Streptomyces glycosyltransferase minibinder: the mutations, round by round

The target is a glycosyltransferase from Streptomyces; the sequence used may be just one domain of it.

Target sequence: MPGELGAAPRVLVTVGTDHHHFTRLMTWIERWQADGPALNWTVQHGFTPPPAAAPGIEATAMLPHGELQAALRQSAVVVCQGGPGSIMDARGAGRIPIVVPRRPELGEHVDDHQVRFSRRLDEAGLIRAASTEHDFRLLLTAALERPERFAARPEISELPETVRRFGALVDELMVRPARRPLLSLRRRGQAS

Starting binder: MTRKERKEKILAKLGKGIAKVQAKIDKVEAKGDSPRNVAKTDALYNIKAHLQFAALLTRHFVK

Here is the predicted structure of the unmutated complex.
């Protein structure tokens, strides 16, 4: 046991900022750590109560962008909820995430959008969706054994050439105050 | 206009939005990493990720 966790792979788990509890995923982490091969877990648990304390589990409510990027670089596997931000953070770091979509019938979200989008993304090979604990354990094992099957291509190389050239030009010109983007910018609900 | 050209126009608009959000991130980060500024950049990075998600969907699911 001593030293086994020091060499064990790291898994990043993110549940996003939704206020609905996602205890189901925390329970799956606890059960794996109780009887599966030893792993080091970084768990961003948001408003969900963290998993029960155990050796190898490091839990924090929130990961600011810089800390999230560092955690992504340190992790062999990324597990996340089915939100766009979580999925794109993992893919932007070169990883196909294991996605456990929040389910509204379990009180985990207001609607079924995560389930519906996760199914489509999984069918297209853009994520790996886990709908049950059994699927989660199989996918996690596969990601640890065959990490090359969970590599994602950088999205920037898929942009049309004109978009890349325009983006570079805009970056050069954006020393001046910018107009708002097409989407409204809002402060997060975080207290300062 | 072809379907491919329409798709490329959508991707170009999303790319412009991503660039504008990134420019705002850069400006806030240049002001330092106070808790208020970190909260602003975290929100902006979240918006950027959603625009990138829309681009991913457009690339793979819009014909």
């Amino acid at each position: 046991m001593p030293g086994e966790l020091g060499a064990a792979p790291r898994v990043l788990v993110t549940v996003g900022t939704d206020h609905h509890h996602f205890t189901r995923l925390m329970t799956w982490i606890e059960r794996w750590q109780a009887d599966g091969p030893a792993l080091n877990w970084t768990v961003q648990h948001g408003f969900t109560p963290p998993p029960a304390a155990a050796p190898g589990i490091e839990a924090t409510a929130m990961l600011p962008h810089g800390e999230l990027q560092a955690a992504l670089r340190q992790s062999a596997v990324v597990v996340c909820q089915g939100g766009p931000g979580s999925i794109m953070d993992a893919r932007g770091a070169g990883r196909i995430p294991i996605v456990v979509p929040r389910r509204p019938e379990l009180g985990e979200h207001v609607d079924d959008h995560q389930v519906r989008f996760s199914r489509r993304l999984d069918e297209a090979g853009l994520i790996r969706a886990a709908s049950t604990e059994h699927d989660f354990r199989l996918l996690l094992t596969a990601a640890l054994e065959r990490p090359e099957r969970f590599a994602a291509r950088p999205e920037i190389s898929e942009l049309p050439e004109t978009v890349r050239r325009f983006g570079a030009l805009v970056d050069e010109l954006m020393v001046r105050p910018a107009r708002r983007p097409l989407l409204s910018l809002r402060r997060r609900g975080q207290a300062s | 206009m072809t379907r491919k050209e329409r798709k490329e126009k959508i991707l170009a608009k999303l790319g412009k939005g991503i660039a504008k959000v990134q420019a705002k991130i850069d400006k806030v980060e240049a002001k330092g990493d106070s808790p208020r500024n970190v909260a602003k950049t975290d929100a902006l990075y979240n918006i950027k990720a959603h625009l990138q998600f829309a681009a991913l969907l457009t690339r793979h699911f819009v014909k």

Nothing here was measured: the structures are computed models, and every change in binding is read from how a structure prediction model scored each variant's interface.

Round 1 made two mutations on the binder's helix 2, Ala43 to Phe and His60 to Val. Modelled in complex with the target, the double mutant was seemingly a weaker binder, so the starting design stayed as the baseline. Ala43 had no lasting contact with the target, and Phe43 only grazed the target's Leu182. His60 lay against the target's Leu126, and Val60 still did. The binder shifted a little in its pose, but the contacts don't really explain the loss, and the pair can't be separated from this round alone.

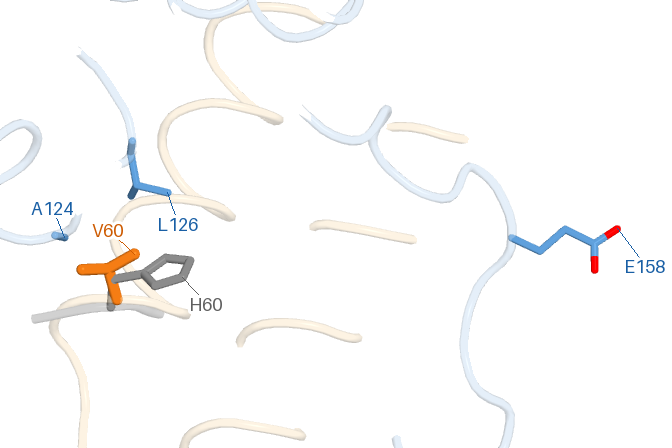
Close-up of His60 to Val beside target residues Ala124, Leu126 and Glu158, with the old side chain in gray, the new one in orange and the target's residues in blue. In every panel, a dashed line is a polar contact in that particular model; the discussion ignores those that don't recur across predictions.

Round 2 was Asp42 to Lys, near the start of helix 2. Scored against the target, it came out with a predicted loss in affinity, and the baseline was kept. Asp42 had rested against the target's Pro64, and its side chain had hydrogen-bonded to the backbone of the target's His65. Lys42 had neither contact, only a light touch on the target's Thr17, and the binder settled in a different pose. A likely reason is that swapping a short acidic side chain for a long basic one removed a polar anchor.

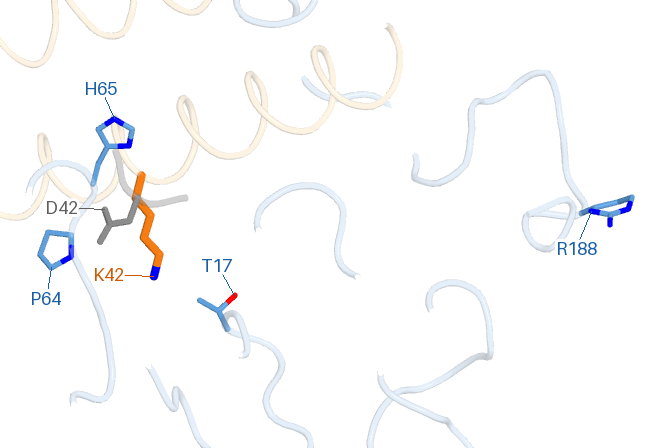
Close-up of Asp42 to Lys, with target residues Thr17, Pro64, His65 and Arg188.

Round 3 paired Arg3 to Ala, near the start of helix 1, with Asn46 to Leu on helix 2. The pair is expected to weaken the complex with the target, so the baseline did not move. Neither residue 3 side chain held on to the target. Asn46 had just grazed the target's Gly85, and so did Leu46. The local contacts therefore say almost nothing about the loss. What did change was the overall pose, and either mutation could be behind that.

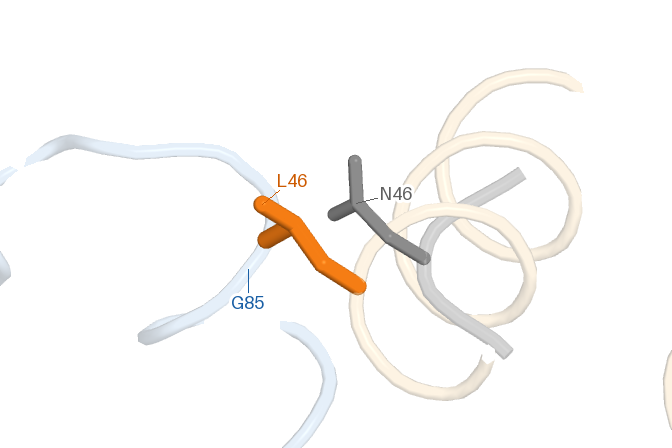
Close-up of Asn46 to Leu, with target residue Gly85.

Round 4 was Ala55 to His, in the middle of helix 2. On the model's scoring it seems to hurt binding, and the baseline stayed put. Ala55 made no firm contact with the target, whereas His55 lay against the target's Ile156. So a new contact appeared and the prediction still got worse. The whole binder was posed differently, and the bulkier side chain may have forced that, at least in this sequence.

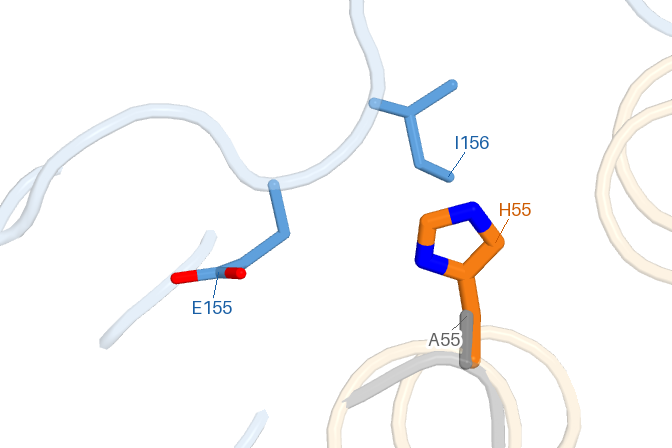
Close-up of Ala55 to His, with the old binder laid onto the new pose and target residues Glu155 and Ile156 drawn.

Round 5 took Ala43 to Phe on its own. Relative to the baseline it is likely neutral for binding the target, and the baseline was left as it was. Neither Ala43 nor Phe43 held any lasting contact with the target. The pose shifted, and the binder's Phe61 lost its contact with the target's Leu126. An aromatic ring with nothing to rest on would be expected to add little. This also casts some suspicion on His60 to Val for the loss in round 1, though that mutation was never tried alone.

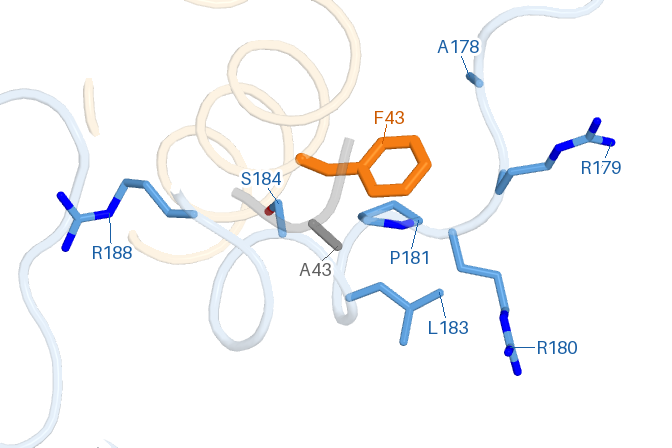
Close-up of Ala43 to Phe, with target residues including Ala178, Arg179, Pro181 and Leu183.

Round 6 was Leu56 to Asp, on helix 2. In the modelled complex the variant was seemingly a much weaker binder, and the baseline stood. Leu56 had sat against the target's Met88, Arg91 and Leu126. With Asp56 the model could not settle on a trustworthy placement, so there are no new contacts to read. The plausible reason is polarity: a small charged side chain is a poor replacement for a greasy one next to Met88 and Leu126, even with Arg91 nearby.

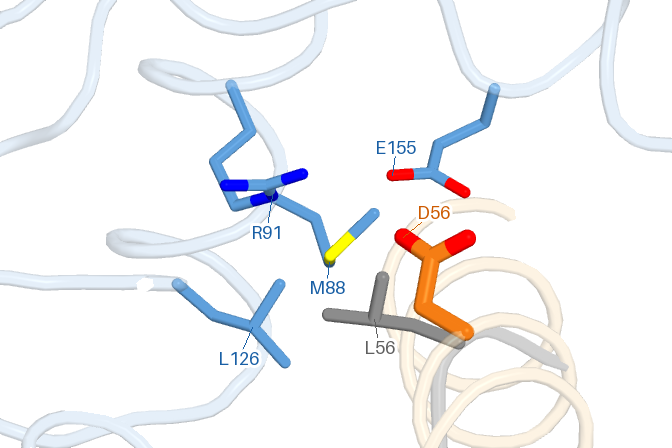
Close-up of Leu56 to Asp, with the variant laid onto the earlier design's pose and target residues Met88, Arg91, Leu126 and Glu155 drawn.

Round 7 combined Ile47 to Met and Leu56 to Phe, both on helix 2. Scored against the target, the pair showed a predicted loss in affinity, and the baseline was unchanged. Ile47 had rested on the target's Leu185, and Met47 kept no firm contact. Phe56 held the target's Met88, Arg91 and Leu126 and added Leu121 and Glu155. Elsewhere the binder's Ala12 gained Phe166, Lys16 gained Val163, and His60 gained a hydrogen bond to Glu155. More contacts did not mean a better prediction, and the two mutations can't be told apart here.

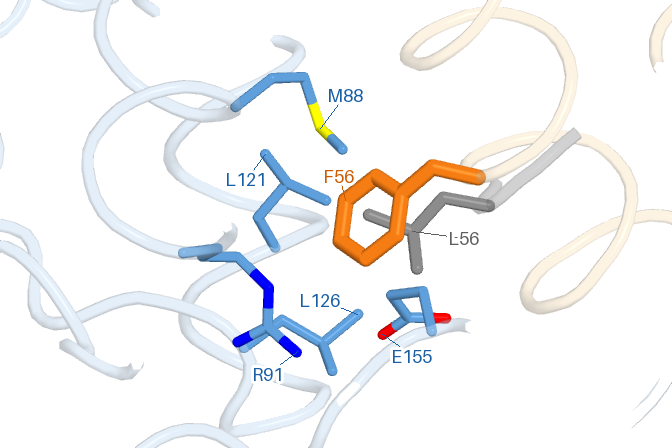
Close-up of Leu56 to Phe, with target residues Met88, Arg91, Leu121, Leu126 and Glu155.

Round 8 was Gln52 to Leu, on helix 2. It is expected to strengthen the complex with the target, and it became the new baseline. Gln52 had only brushed the target's Met88. Leu52 settled against the target's Glu155 and Ile156 as the pose shifted. The likely gain is greasy contact with Ile156, which a polar glutamine is less suited to make.

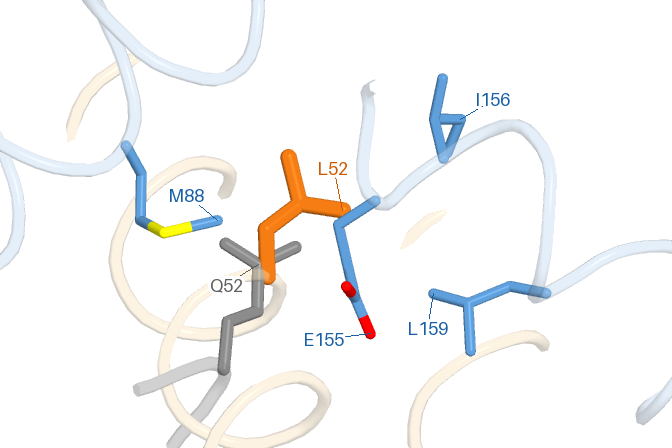
Close-up of Gln52 to Leu, with target residues Met88, Glu155, Ile156 and Leu159.

Round 9 tried Leu56 to Phe by itself on the Leu52 baseline. It seems to hurt binding badly in the model, so the baseline held. Leu56 now touched the target's Met88, Arg91, Leu126 and Glu155, and its backbone hydrogen-bonded to Glu155. Phe56 kept all four side-chain neighbors and added Leu121, but that backbone hydrogen bond was gone, and the binder's Leu52 lost its contact with Glu155. The larger ring probably fits at a cost to its surroundings. Here the loss belongs to Phe56 alone, which makes it a suspect in round 7 too.

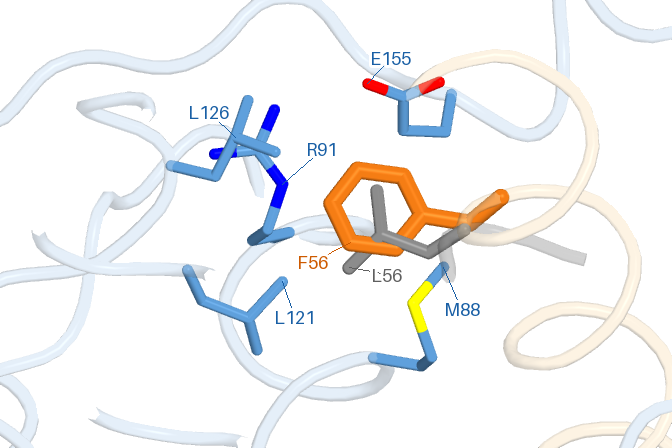
Close-up of Leu56 to Phe on the Leu52 background, with target residues Met88, Arg91, Leu121, Leu126 and Glu155.

Round 10 paired Lys13 to Asn on helix 1 with Phe61 to His near the end of helix 2. Relative to the baseline, the pair is likely strongly detrimental to binding the target, and the baseline was kept. Lys13 had no lasting contact to lose. Phe61 had lain against the target's Arg120, Leu121, Ala124 and Leu126. The model gave no reliable placement for the variant. Trading a greasy ring for a more polar one is the likelier problem, but the two mutations were not separated.

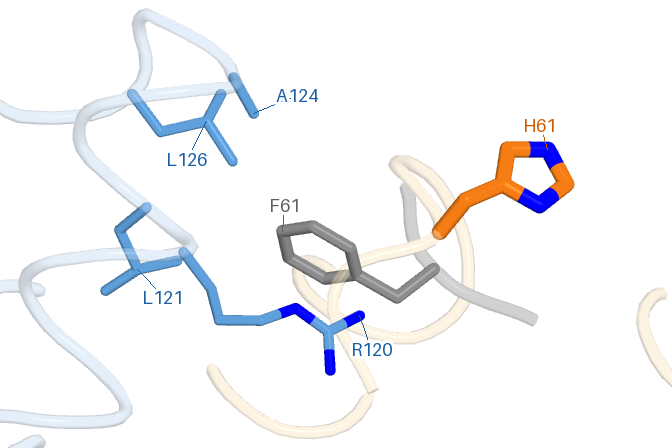
Close-up of Phe61 to His, with the variant laid onto the earlier design's pose and target residues Arg120, Leu121, Ala124 and Leu126 drawn.

Round 11 was Arg59 to Lys, on helix 2. Modelled with the target, it was seemingly a weaker binder, and the baseline stayed. Arg59 had formed a salt bridge with the target's Glu155 and rested on Glu158. Lys59 only grazed Glu155, and the binder's Leu52 came away from both Glu155 and Ile156. Since lysine is also positively charged, charge alone does not seem to be enough here; arginine's larger charged group may matter.

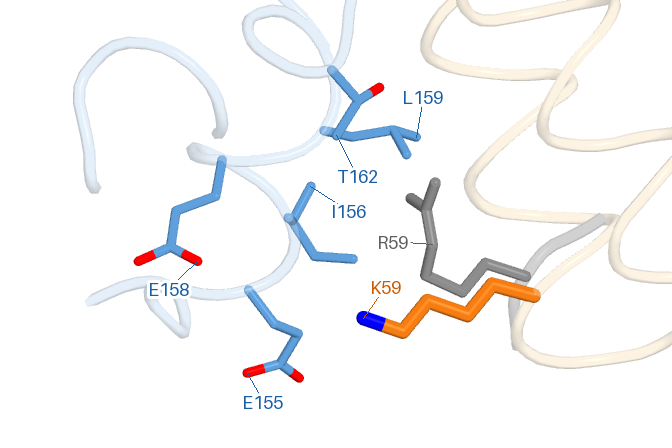
Close-up of Arg59 to Lys, with target residues Glu155, Ile156, Glu158, Leu159 and Thr162.

Round 12 put Met at the same place, Arg59 to Met. Scored against the target, it gave a predicted loss in affinity, and the baseline remained. The salt bridge to Glu155 disappeared, and Met59 made just a faint contact with the target's Glu158. The binder's Leu56 also lost Arg91, and its Phe61 lost Leu126. An uncharged side chain has little to offer two glutamates, which is the simplest reading.

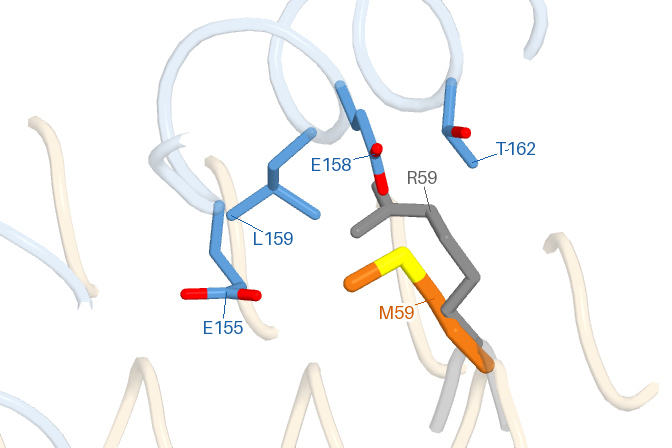
Close-up of Arg59 to Met, with target residues Glu155, Glu158, Leu159 and Thr162.

Round 13 was Ala49 to Lys, on helix 2. It is expected to strengthen the complex with the target, and it was carried forward as the baseline. Ala49 had lightly touched the target's Gly85, Met88 and Asp89. Lys49 lay against Gly85 and Asp89 and formed a salt bridge with Asp89. The binder's Phe61 lost its contact with Arg120 in the shifted pose, yet the prediction still improved, probably because opposite charges now met.

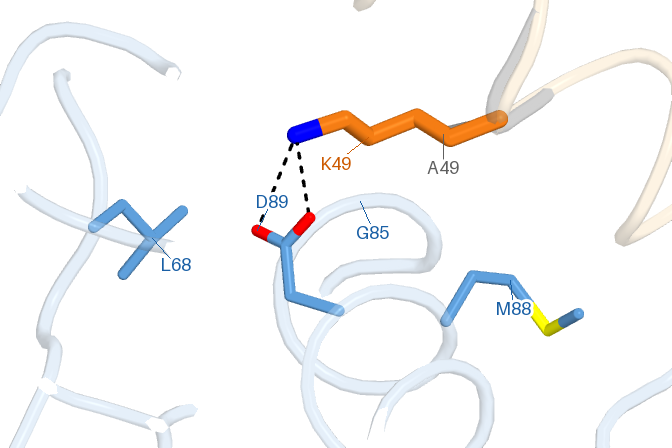
Close-up of Ala49 to Lys, with the old binder laid onto the new pose and target residues Leu68, Gly85, Met88 and Asp89 drawn.

Round 14 was Gly15 to Ala, on helix 1. It seems binding-neutral in the model, and the baseline was not replaced. Gly15 had lightly touched the target's Leu159 and Val163, and Ala15 rested more firmly on Val163. One extra methyl group is a small change, so a small contact gain with no clear effect on the score is not surprising.

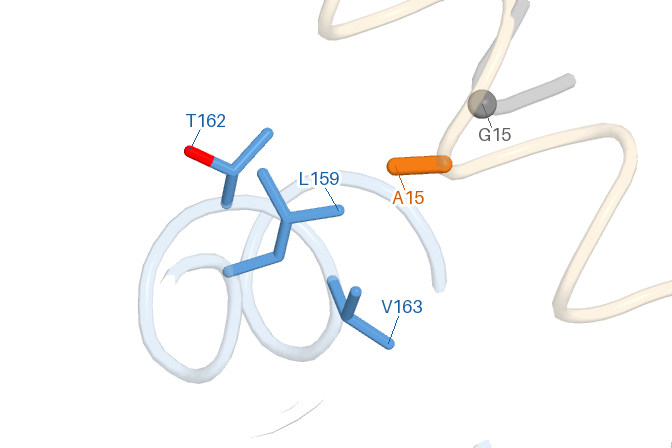
Close-up of Gly15 to Ala, with target residues Leu159, Thr162 and Val163.

Round 15 joined Ala39 to Met with Leu52 to Gln, both on helix 2. Relative to the baseline, the pair is likely detrimental to binding the target, and the baseline was kept. Neither Ala39 nor Met39 held the target. Gln52 gave up Glu155 and Ile156 and went back to brushing Met88, while the binder's Ala55 lost Glu155. That mirrors round 8 in reverse and fits a preference for a greasy side chain at 52, though Met39 was also present.

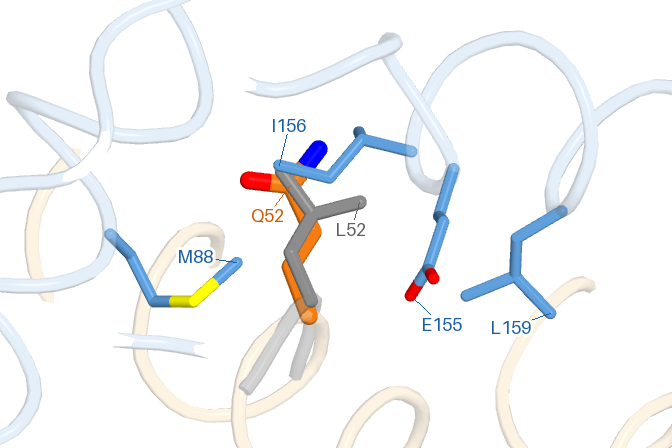
Close-up of Leu52 to Gln, with target residues Met88, Glu155, Ile156 and Leu159.

Round 16 combined Lys16 to Phe on helix 1 with Ala55 to His on helix 2. Modelled with the target, the pair was seemingly a stronger binder, and it became the baseline. Lys16 had no firm contact in the previous baseline, while Phe16 lay against the target's Val163 and Phe166. Ala55 had rested on Glu155; His55 hydrogen-bonded to Glu155 and also touched Glu158 and Leu159. The binder's Arg59 gained a salt bridge with Glu158, and its Phe61 regained Arg120. His55 alone had looked worse on the starting design, so its value may depend on the background, and the credit can't be divided.

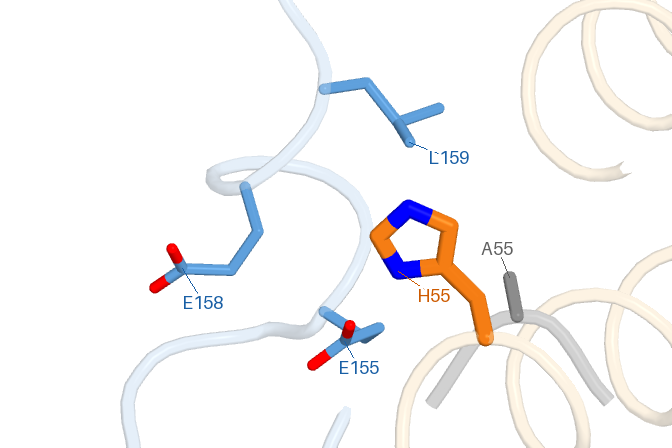
Close-up of Ala55 to His, with target residues Glu155, Glu158 and Leu159.

That design is the overall best, predicted to bind far better than the start. It carries Lys16 to Phe, Ala49 to Lys, Gln52 to Leu and Ala55 to His.

Best design: MTRKERKEKILAKLGFGIAKVQAKIDKVEAKGDSPRNVAKTDALYNIKKHLLFAHLLTRHFVK

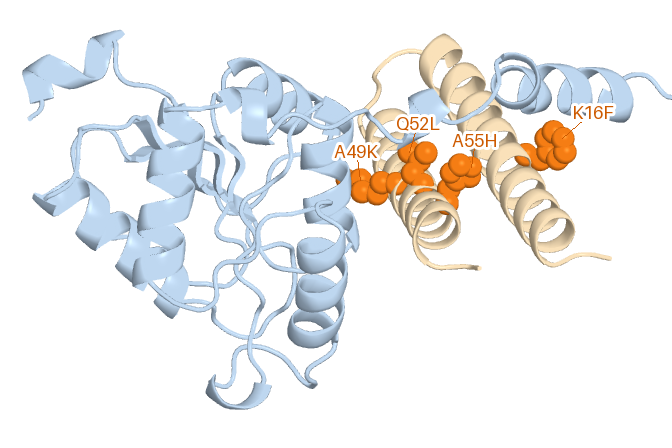
The whole complex of the best design, with the target in pale blue, the binder in pale orange and the side chains that differ from the start as orange spheres.

So what do the predictions say this target wants? Mostly a helix 2 that is greasy where it meets greasy residues and charged where it meets acidic ones. Leucine is favored at 56, beside the target's Met88, Arg91 and Leu126; Asp and Phe were both much worse there. Leucine is also favored at 52, against Ile156. Phe61 sits among Leu121, Ala124 and Leu126, and is best left aromatic and greasy, though His was only tried there alongside another mutation.

For charge, the predictions favor Arg59 facing Glu155 and Glu158, with neither Lys nor Met an adequate stand-in, and Lys49 facing Asp89. Asp42 is worth keeping for its hydrogen bond to the backbone of His65; Lys lost it. On helix 1, Phe16 against Val163 and Phe166 looks promising, as does His55 near Glu155 on helix 2, but their gain came as a pair.

Avoid putting a charge in the greasy patch around 56, and don't assume that a bigger side chain or a longer contact list helps. Phe56 added contacts and still scored worse, and Phe43 found nothing to hold.